# Successive mutations of a nanobody against an aldo/keto reductase

The target is an aldo/keto reductase from Pseudomonadota.

Target sequence: MADEILAEAGYRVEGIQNHYSLLYRSSEQAGILDYCHDHGISFFAYMVLEQGALTGKYSPENPLPHGSIRAKIYNGMLAQLRDLTEKLAAIGQSHGATASDVAIAWAIAKGTTPIVGITKSHHIDGLLRAKGIVLTSEEIAELETLADAANVNTRGVWEREM

Starting nanobody, numbered sequentially along the chain: EVQLVESGGGLVQAGDSLRLSCTASGRSIDEFYVAWFRQAPGKEREFVSVILPARDTSDYADSVRGRFSISADSAKNTVYLQMNSLKPEDTAVYYCAVVGVETEPDERDPDNWSHWGQGTQVTVSS

Here is the predicted structure of the unmutated complex.
Amino acid sequence: MADEILAEAGYRVEGIQNHYSLLYRSSEQAGILDYCHDHGISFFAYMVLEQGALTGKYSPENPLPHGSIRAKIYNGMLAQLRDLTEKLAAIGQSHGATASDVAIAWAIAKGTTPIVGITKSHHIDGLLRAKGIVLTSEEIAELETLADAANVNTRGVWEREM
Amino acid sequence: EVQLVESGGGLVQAGDSLRLSCTASGRSIDEFYVAWFRQAPGKEREFVSVILPARDTSDYADSVRGRFSISADSAKNTVYLQMNSLKPEDTAVYYCAVVGVETEPDERDPDNWSHWGQGTQVTVSS
């Protein structure tokens, strides 16, 4: 149905851009990722690192800096994220890479093109490094299981509540 | 192509209140972090307050905490700064700024903001 509407309009859709991360998979659950894959439409994933929360840099012992909105949003969930961020770091170590690299590699493995908020000088390098990481099906499943177990709320205002 | 228009500035006496408005056009404020900065003559642009309307979460510089309140009205595509108990040191041009929610900004650094309004003057006399 959506593919017929896009084809009828005659537009060449360059892509869809939605919030997508280990902690927010609503586009996948709604079938949007499969639709994009089947129709050659790029899916641009933003907030893949959940504004730093999935980098492994932060924990209850080393939280996001006081006085930022990111701290207000994420500091209260850092304890719930510990198992996931530790697993991201462990997988990173086995690939010679960081937890951030693994989180980005996961988003790539799910069929998305990540948009990450890094400096321009580091943007290409980080994306290339993550593309070089081939996660196993077991690694992907384990990350997704730990992400679900974290039971956190990262919804934006554009997403409908279910 | 977001454009921002500030309004509500003026001349007031110490202890007075003012409410500034920042109205966006072209795109929804729900797509952005929205901040107020201010610049006094001869000084650098200084962070005042920030809101993420999509999460209804806000924060303030220590110098204004407890006196200023930031809020958003997504239906009017407008962010407000309610400024109470104004002091002469609050005198400045106040600027509204936005940056996309897909970035990881240092919210207090003016160089991390992508679009700015033209500013509105607030002058607080003793």

All structures and effects on binding described here come from computational prediction, and none from laboratory measurement.

## Trial 1: Arg55 to Phe

The Arg55 to Phe variant is predicted to bind the target better than the starting design. In CDR2, the arginine lies against target Ile73 and Thr154 and hydrogen-bonds to the Thr154 backbone. Phenylalanine gives up that bond but keeps both neighbours and adds target Met47, Arg155 and Gly156, while binder Ala54 gains a backbone hydrogen bond with target Val157. A flat, nonpolar ring probably suits this partly hydrophobic patch. The variant becomes the working design.

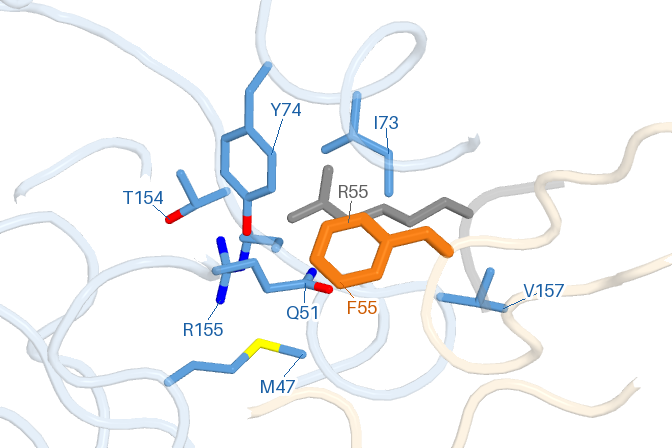
Arg55 to Phe, with the old side chain in gray, the new one in orange, and target residues including Met47, Ile73 and Thr154 in blue. The close-ups each come from a single predicted structure, whose polar contacts are dashed; only those that persist from model to model count as bonds in the text.

## Trial 2: Glu104 to Ser

If Glu104 is changed to Ser, the working design is expected to remain the better binder. This CDR3 glutamate rests against target Gln51 and Arg70 and forms salt bridges with Lys57 and Arg70. Serine, short and neutral, only grazes Arg70, so the loss of charge pairing is the likely cost. Glu104 stays.

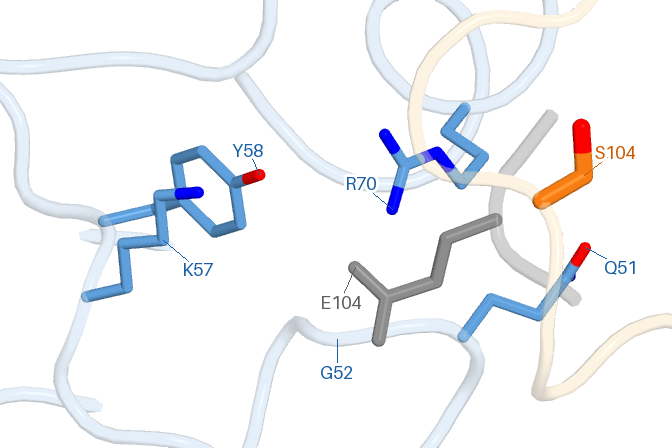
Glu104 to Ser, with target Gln51, Lys57 and Arg70.

## Trial 3: Asp56 to Met and Val101 to Asp

Together, Asp56 to Met and Val101 to Asp greatly weaken predicted affinity. Beforehand, Asp56 in CDR2 only brushes target Val157, and Val101 in CDR3 sits against target Met47. The variant cannot be placed reliably on the target, so its contacts are unknown. A charge beside the nonpolar methionine may be unfavorable, but neither mutation is tested alone. Both are dropped.

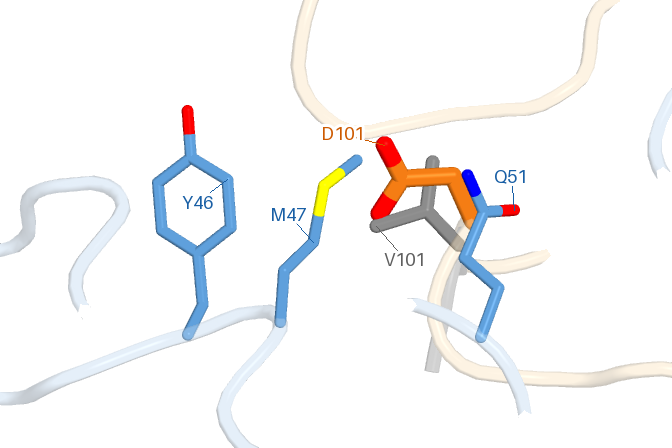
Val101 to Asp, with the variant laid onto the earlier design's pose beside target Tyr46, Met47 and Gln51.

## Trial 4: Ile51 to Val

For the Ile51 to Val variant, the prediction is that it binds about as well as the working design. Either side chain at this CDR2 position makes only marginal contact with target Ile69, so removing one carbon presumably changes little at the interface. Ile51 is retained.

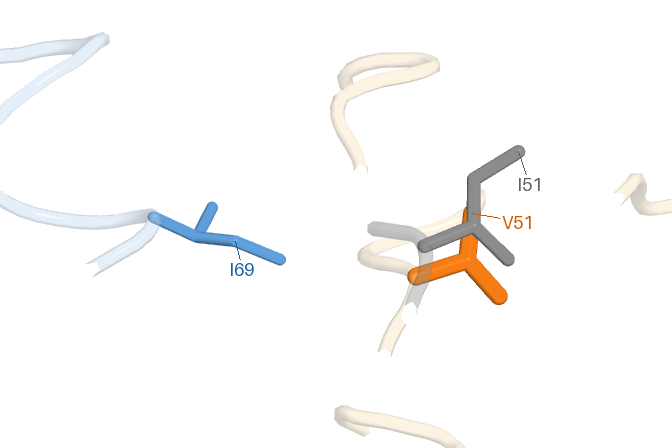
Ile51 to Val, with target Ile69.

## Trial 5: Glu31 to Met and Glu102 to Asp

If Glu31 to Met and Glu102 to Asp are both made, the working design is predicted to be outperformed. In CDR1, Glu31 scarcely reaches target Gln17, whereas methionine settles against both Gln17 and Tyr46. In CDR3, Asp102 keeps the hydrogen bond to the target Met47 backbone but loses the glutamate's packing against Tyr46 and Met47. Binder Glu107 also gains a hydrogen bond to the target Arg70 backbone. The benefit could come from the new packing, the shorter acid or both, and the pair is carried forward.

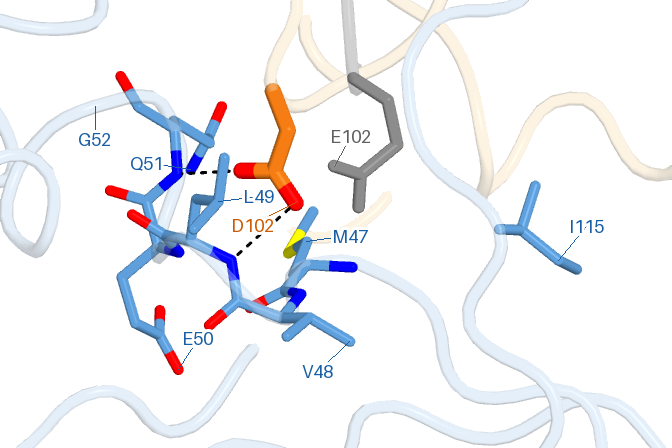
Glu102 to Asp, with target Met47 through Gly52 and Ile115.

## Trial 6: Val101 to Pro

Val101 to Pro sharply lowers predicted affinity. Proline preserves the valine's contact with target Met47 and adds Gln51. Elsewhere, however, binder Thr57 parts from target Ile73, and binder Glu107 loses its bond to the target Arg70 backbone. Proline restricts the backbone and may, in this sequence, hold CDR3 in a less suitable shape. The mutation is not adopted here.

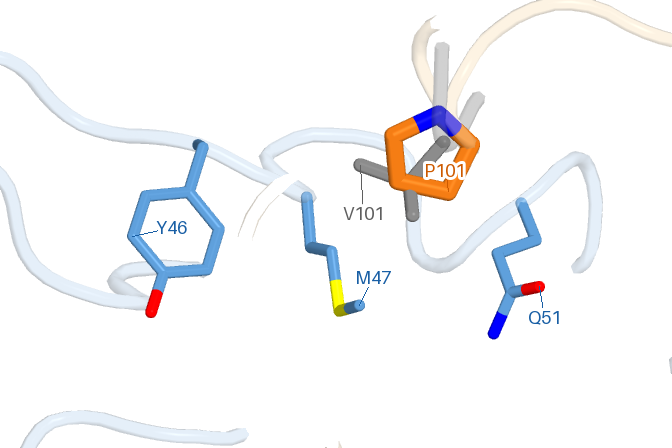
Val101 to Pro, with target Tyr46, Met47 and Gln51.

## Trial 7: Tyr33 to Ile and Asp102 to Glu

The variant combining Tyr33 to Ile and Asp102 to Glu is predicted to bind worse than the working design. Tyr33 in CDR1 hydrogen-bonds to target Gln51 and leans on Ile69 and Arg70, while isoleucine merely skims Gln51. Glu102 trades the bond to the target Met47 backbone for contact with Val116. Binder Leu52 now meets target Ile73, and the backbone of binder Val101 bonds to target Gln51, but these gains apparently fall short. Either mutation could be responsible, and neither is kept.

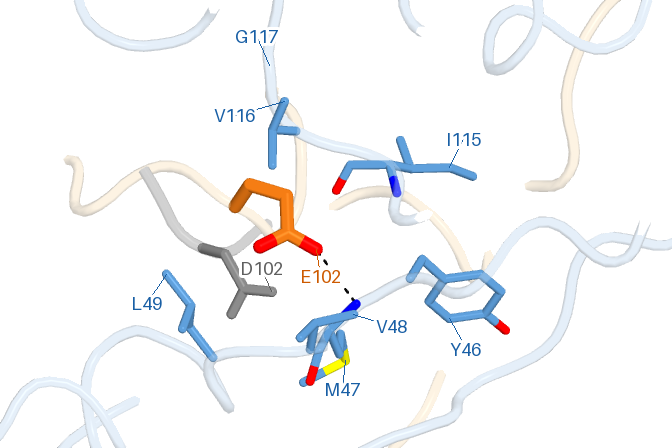
Asp102 to Glu, with target Met47, Ile115 and Val116.

## Trial 8: Ser58 to Lys

With Ser58 changed to Lys, the working design is roughly matched in predicted binding. This CDR2 residue hydrogen-bonds to target Lys72 through its backbone, which probably explains why a very different side chain is tolerated. Binder Met31 picks up target Ile115, and binder Glu107 loses its bond to the target Arg70 backbone. Ser58 stays.

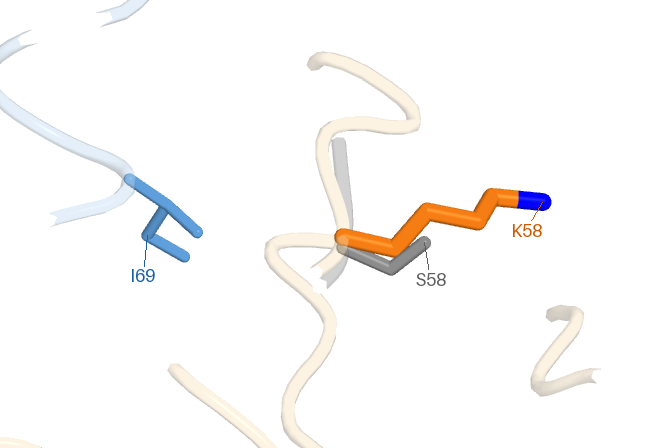
Ser58 to Lys, with target Ile69.

## Trial 9: Ser58 to Thr

Ser58 to Thr leaves predicted affinity about where it is. The backbone bond to target Lys72 again survives, and binder Glu107 again lets go of the target Arg70 backbone, suggesting that this second bond contributes little by itself. The working design is unchanged.

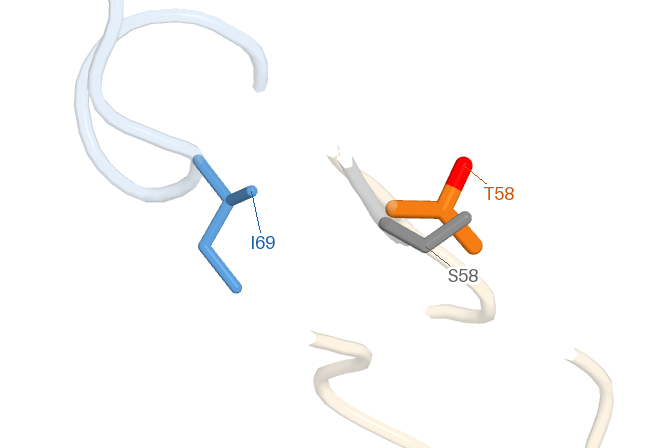
Ser58 to Thr, with target Ile69.

## Trial 10: Phe55 to Leu

The Phe55 to Leu variant is modelled as a weaker binder than the working design. Leucine still meets target Met47 and Ile73 but no longer covers Thr154, Arg155 and Gly156. New contacts from binder Met31 to target Ile115 and from binder Tyr33 to target Gln51 do not make up the difference. The patch seems to reward the breadth of the ring as well as its hydrophobicity, and Phe55 is retained.

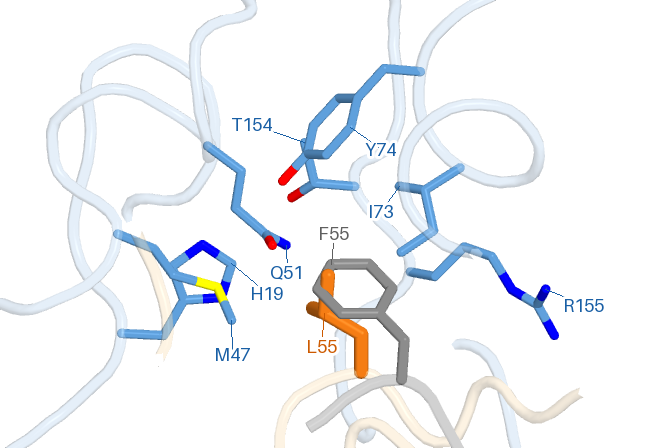
Phe55 to Leu, with target Met47, Ile73, Thr154 and Arg155.

## Trial 11: Pro105 to Tyr

If Pro105 becomes Tyr, the working design is predicted to stay the better binder. The CDR3 proline hardly contacts target Arg70, whereas tyrosine lies against target Thr119 and hydrogen-bonds to it. Yet binder Glu104 loses its packing against target Gly52 and Arg70, as does binder Glu107 against target Ile69. Pro105 may serve mainly to position these two glutamates, and it remains in place.

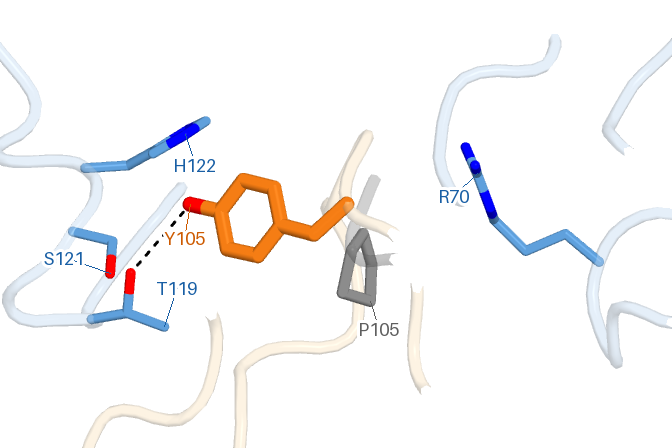
Pro105 to Tyr, with target Arg70, Thr119, Ser121 and His122.

## Trial 12: Asp102 to Tyr and Pro105 to Leu

Pairing Asp102 to Tyr with Pro105 to Leu causes a large fall in predicted affinity. Tyr102 rests on target Gly117 instead of bonding to the Met47 backbone, and Leu105, like proline, only grazes target Arg70. Binder Glu104 leaves target Gly52, while binder Glu107 loses its packing against target Ile69 and its bond to the Arg70 backbone. Added bulk and lost rigidity could each disturb CDR3, and their effects cannot be separated. Both mutations are discarded.

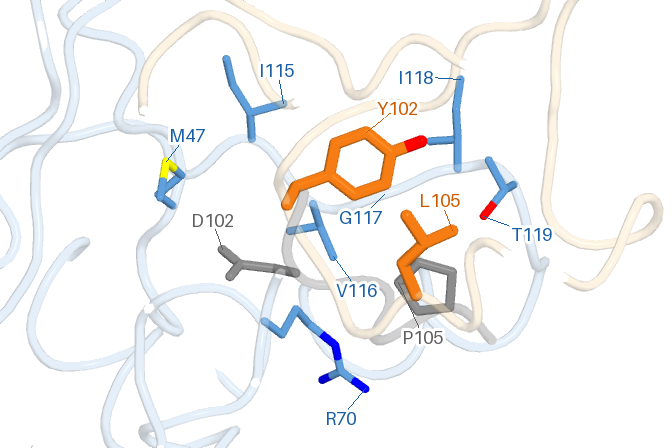
Asp102 to Tyr and Pro105 to Leu, with target Met47, Arg70 and Ile115 through Thr119.

## Trial 13: Gly100 to Asn

The Gly100 to Asn variant is expected to bind the target better than the working design. Neither residue at this CDR3 position contacts the target consistently. Binder Tyr33 gains packing against target Gln51, while binder Ala54 loses its bond with target Val157 and binder Glu104 its contact with target Gly52. These changes do not explain the gain, although replacing a flexible glycine might steady the loop. Asn100 joins the working design.

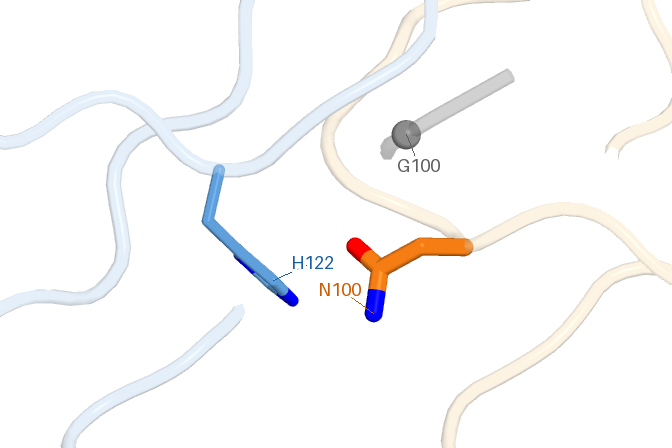
Gly100 to Asn, with target His122.

## Trial 14: Arg27 to Met and Glu107 to Tyr

When Arg27 to Met and Glu107 to Tyr are combined, the working design remains the better predicted binder. In CDR1, methionine removes a positive charge near target Arg12 and lightly touches Gln17. In CDR3, Glu107 fits against target Ser68 and Ile69 and bonds to the Ile69 backbone, whereas tyrosine only skims Gly67 through Ile69. Binder Glu104 also loses its packing against target Gln51. The CDR3 losses plausibly outweigh any relief of repulsion, though neither mutation is isolated. Both are set aside.

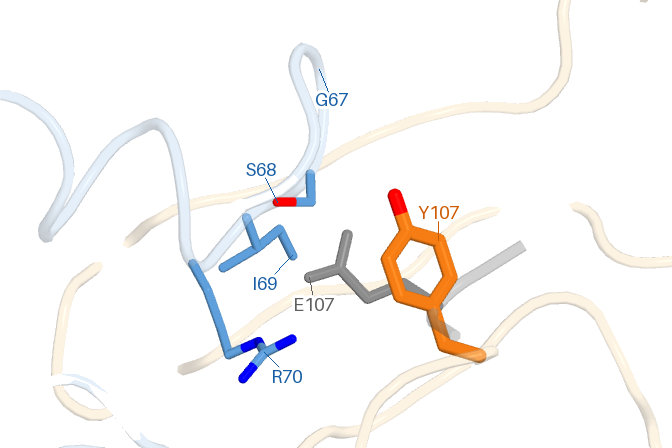
Glu107 to Tyr, with target Gly67, Ser68, Ile69 and Arg70.

## Trial 15: Asp102 to Gln

Asp102 to Gln greatly reduces computed affinity. Glutamine keeps the hydrogen bond to the target Met47 backbone and adds one to that of Ile115. Binder Ala54 recovers its bond with target Val157, and binder Phe55 regains contact with target Arg155 and Gly156. Since these contacts do not account for the decline, the aspartate's charge or shorter reach may be what matters. Asp102 is kept.

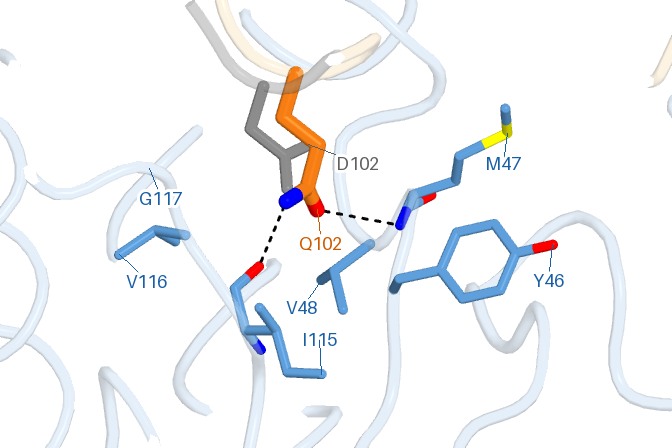
Asp102 to Gln, with target Met47, Val48 and Ile115.

## Trial 16: Asp102 to Gly

The Asp102 to Gly variant is predicted to bind far worse than the working design. Glycine forfeits the bond to the target Met47 backbone and only brushes Gly117, and the nanobody shifts on the target. Binder Tyr33 loses its packing against target Gln51 and Ile69, although binder Ala54, Phe55 and Glu104 gain contacts with target Val157, Gly156 and Gly52, respectively. The aspartate appears to anchor the pose, and it stays.

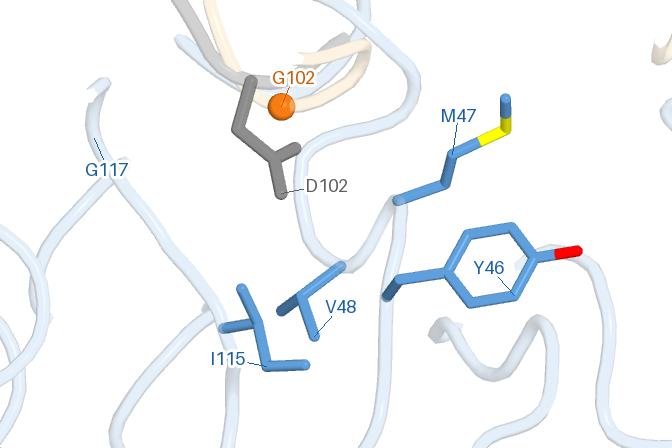
Asp102 to Gly, with target Met47, Ile115 and Gly117.

## Trial 17: Val101 to Pro and Thr103 to Ser

If Val101 to Pro is made alongside Thr103 to Ser, the working design is surpassed in predicted binding. Proline again adds target Gln51 to the Met47 contact. In the same loop, Thr103 lies against target Thr119, whereas serine has no stable partner. The backbone of binder Ser28 bonds to target Gln17, and binder Phe55 regains target Arg155 and Gly156. Meanwhile, binder Met31 leaves target Gln17, and binder Val50 and Leu52 leave target Ile69.

Proline alone is strongly unfavorable in trial 6, so its neighbours seem to matter. Ser103, the previously adopted Asn100 or both may let the loop accommodate it. Both new mutations are kept.

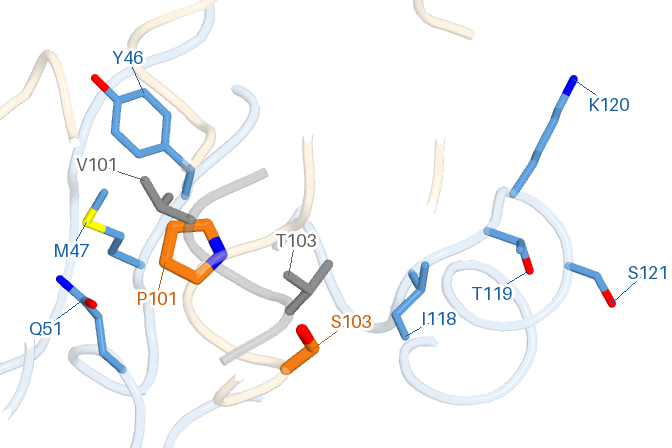
Val101 to Pro and Thr103 to Ser, with target Met47, Gln51 and Thr119.

## The final design

The best design overall is that of trial 17, which carries Glu31 to Met, Arg55 to Phe, Gly100 to Asn, Val101 to Pro, Glu102 to Asp and Thr103 to Ser. It is predicted to bind far better than the starting nanobody, and its interface is modelled with confidence.

Final sequence: EVQLVESGGGLVQAGDSLRLSCTASGRSIDMFYVAWFRQAPGKEREFVSVILPAFDTSDYADSVRGRFSISADSAKNTVYLQMNSLKPEDTAVYYCAVVNPDSEPDERDPDNWSHWGQGTQVTVSS

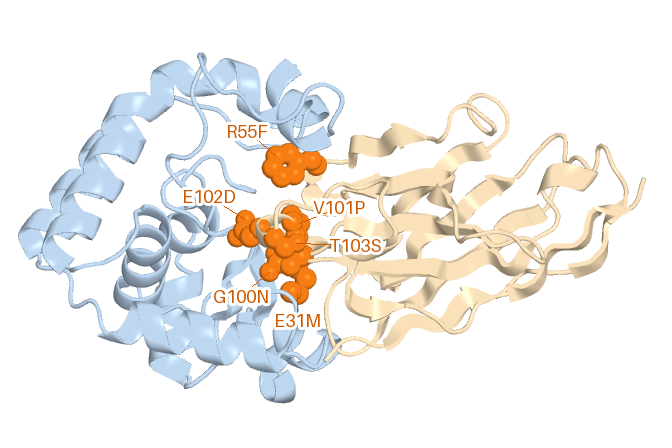
The whole final complex, with the target in pale blue, the binder in pale orange, and side chains that differ from the start as orange spheres.

## What this target wants from a binder

The predictions favor well-placed acidic side chains in CDR3. Position 102 calls for a short carboxylate: in the final model, Asp102 hydrogen-bonds to the backbone of target Val48, Leu49, Glu50 and Gln51. Binder Glu104 pairs with target Lys57 and Arg70. Binder Glu107 holds target Ser68 and Ile69, although it is never mutated alone.

Around these acids, the models favor broad nonpolar contact. A phenyl ring at binder position 55 spans target Met47, Ile73 and Thr154 through Gly156, and does better than arginine or leucine. Binder Tyr33 engages target Gln51 and Ile69, and binder Met31 covers target Tyr46 and Ile115, though evidence for both comes from paired mutations.

Loop shape also appears to count. Asn100 and Pro105 are preferred despite little direct contact, and Pro101, against target Met47 and Gln51, is favored only in the design that also has Asn100 and Ser103. Binder positions 51 and 58 tolerate the substitutions tried.

The predictions argue against replacing Asp102, shortening Glu104 to serine or shrinking Phe55 to leucine, and more tentatively against an acid at position 101. They also caution against pursuing new contacts at the expense of these acids, since Gln102 and Tyr105 each add a hydrogen bond yet lower predicted affinity.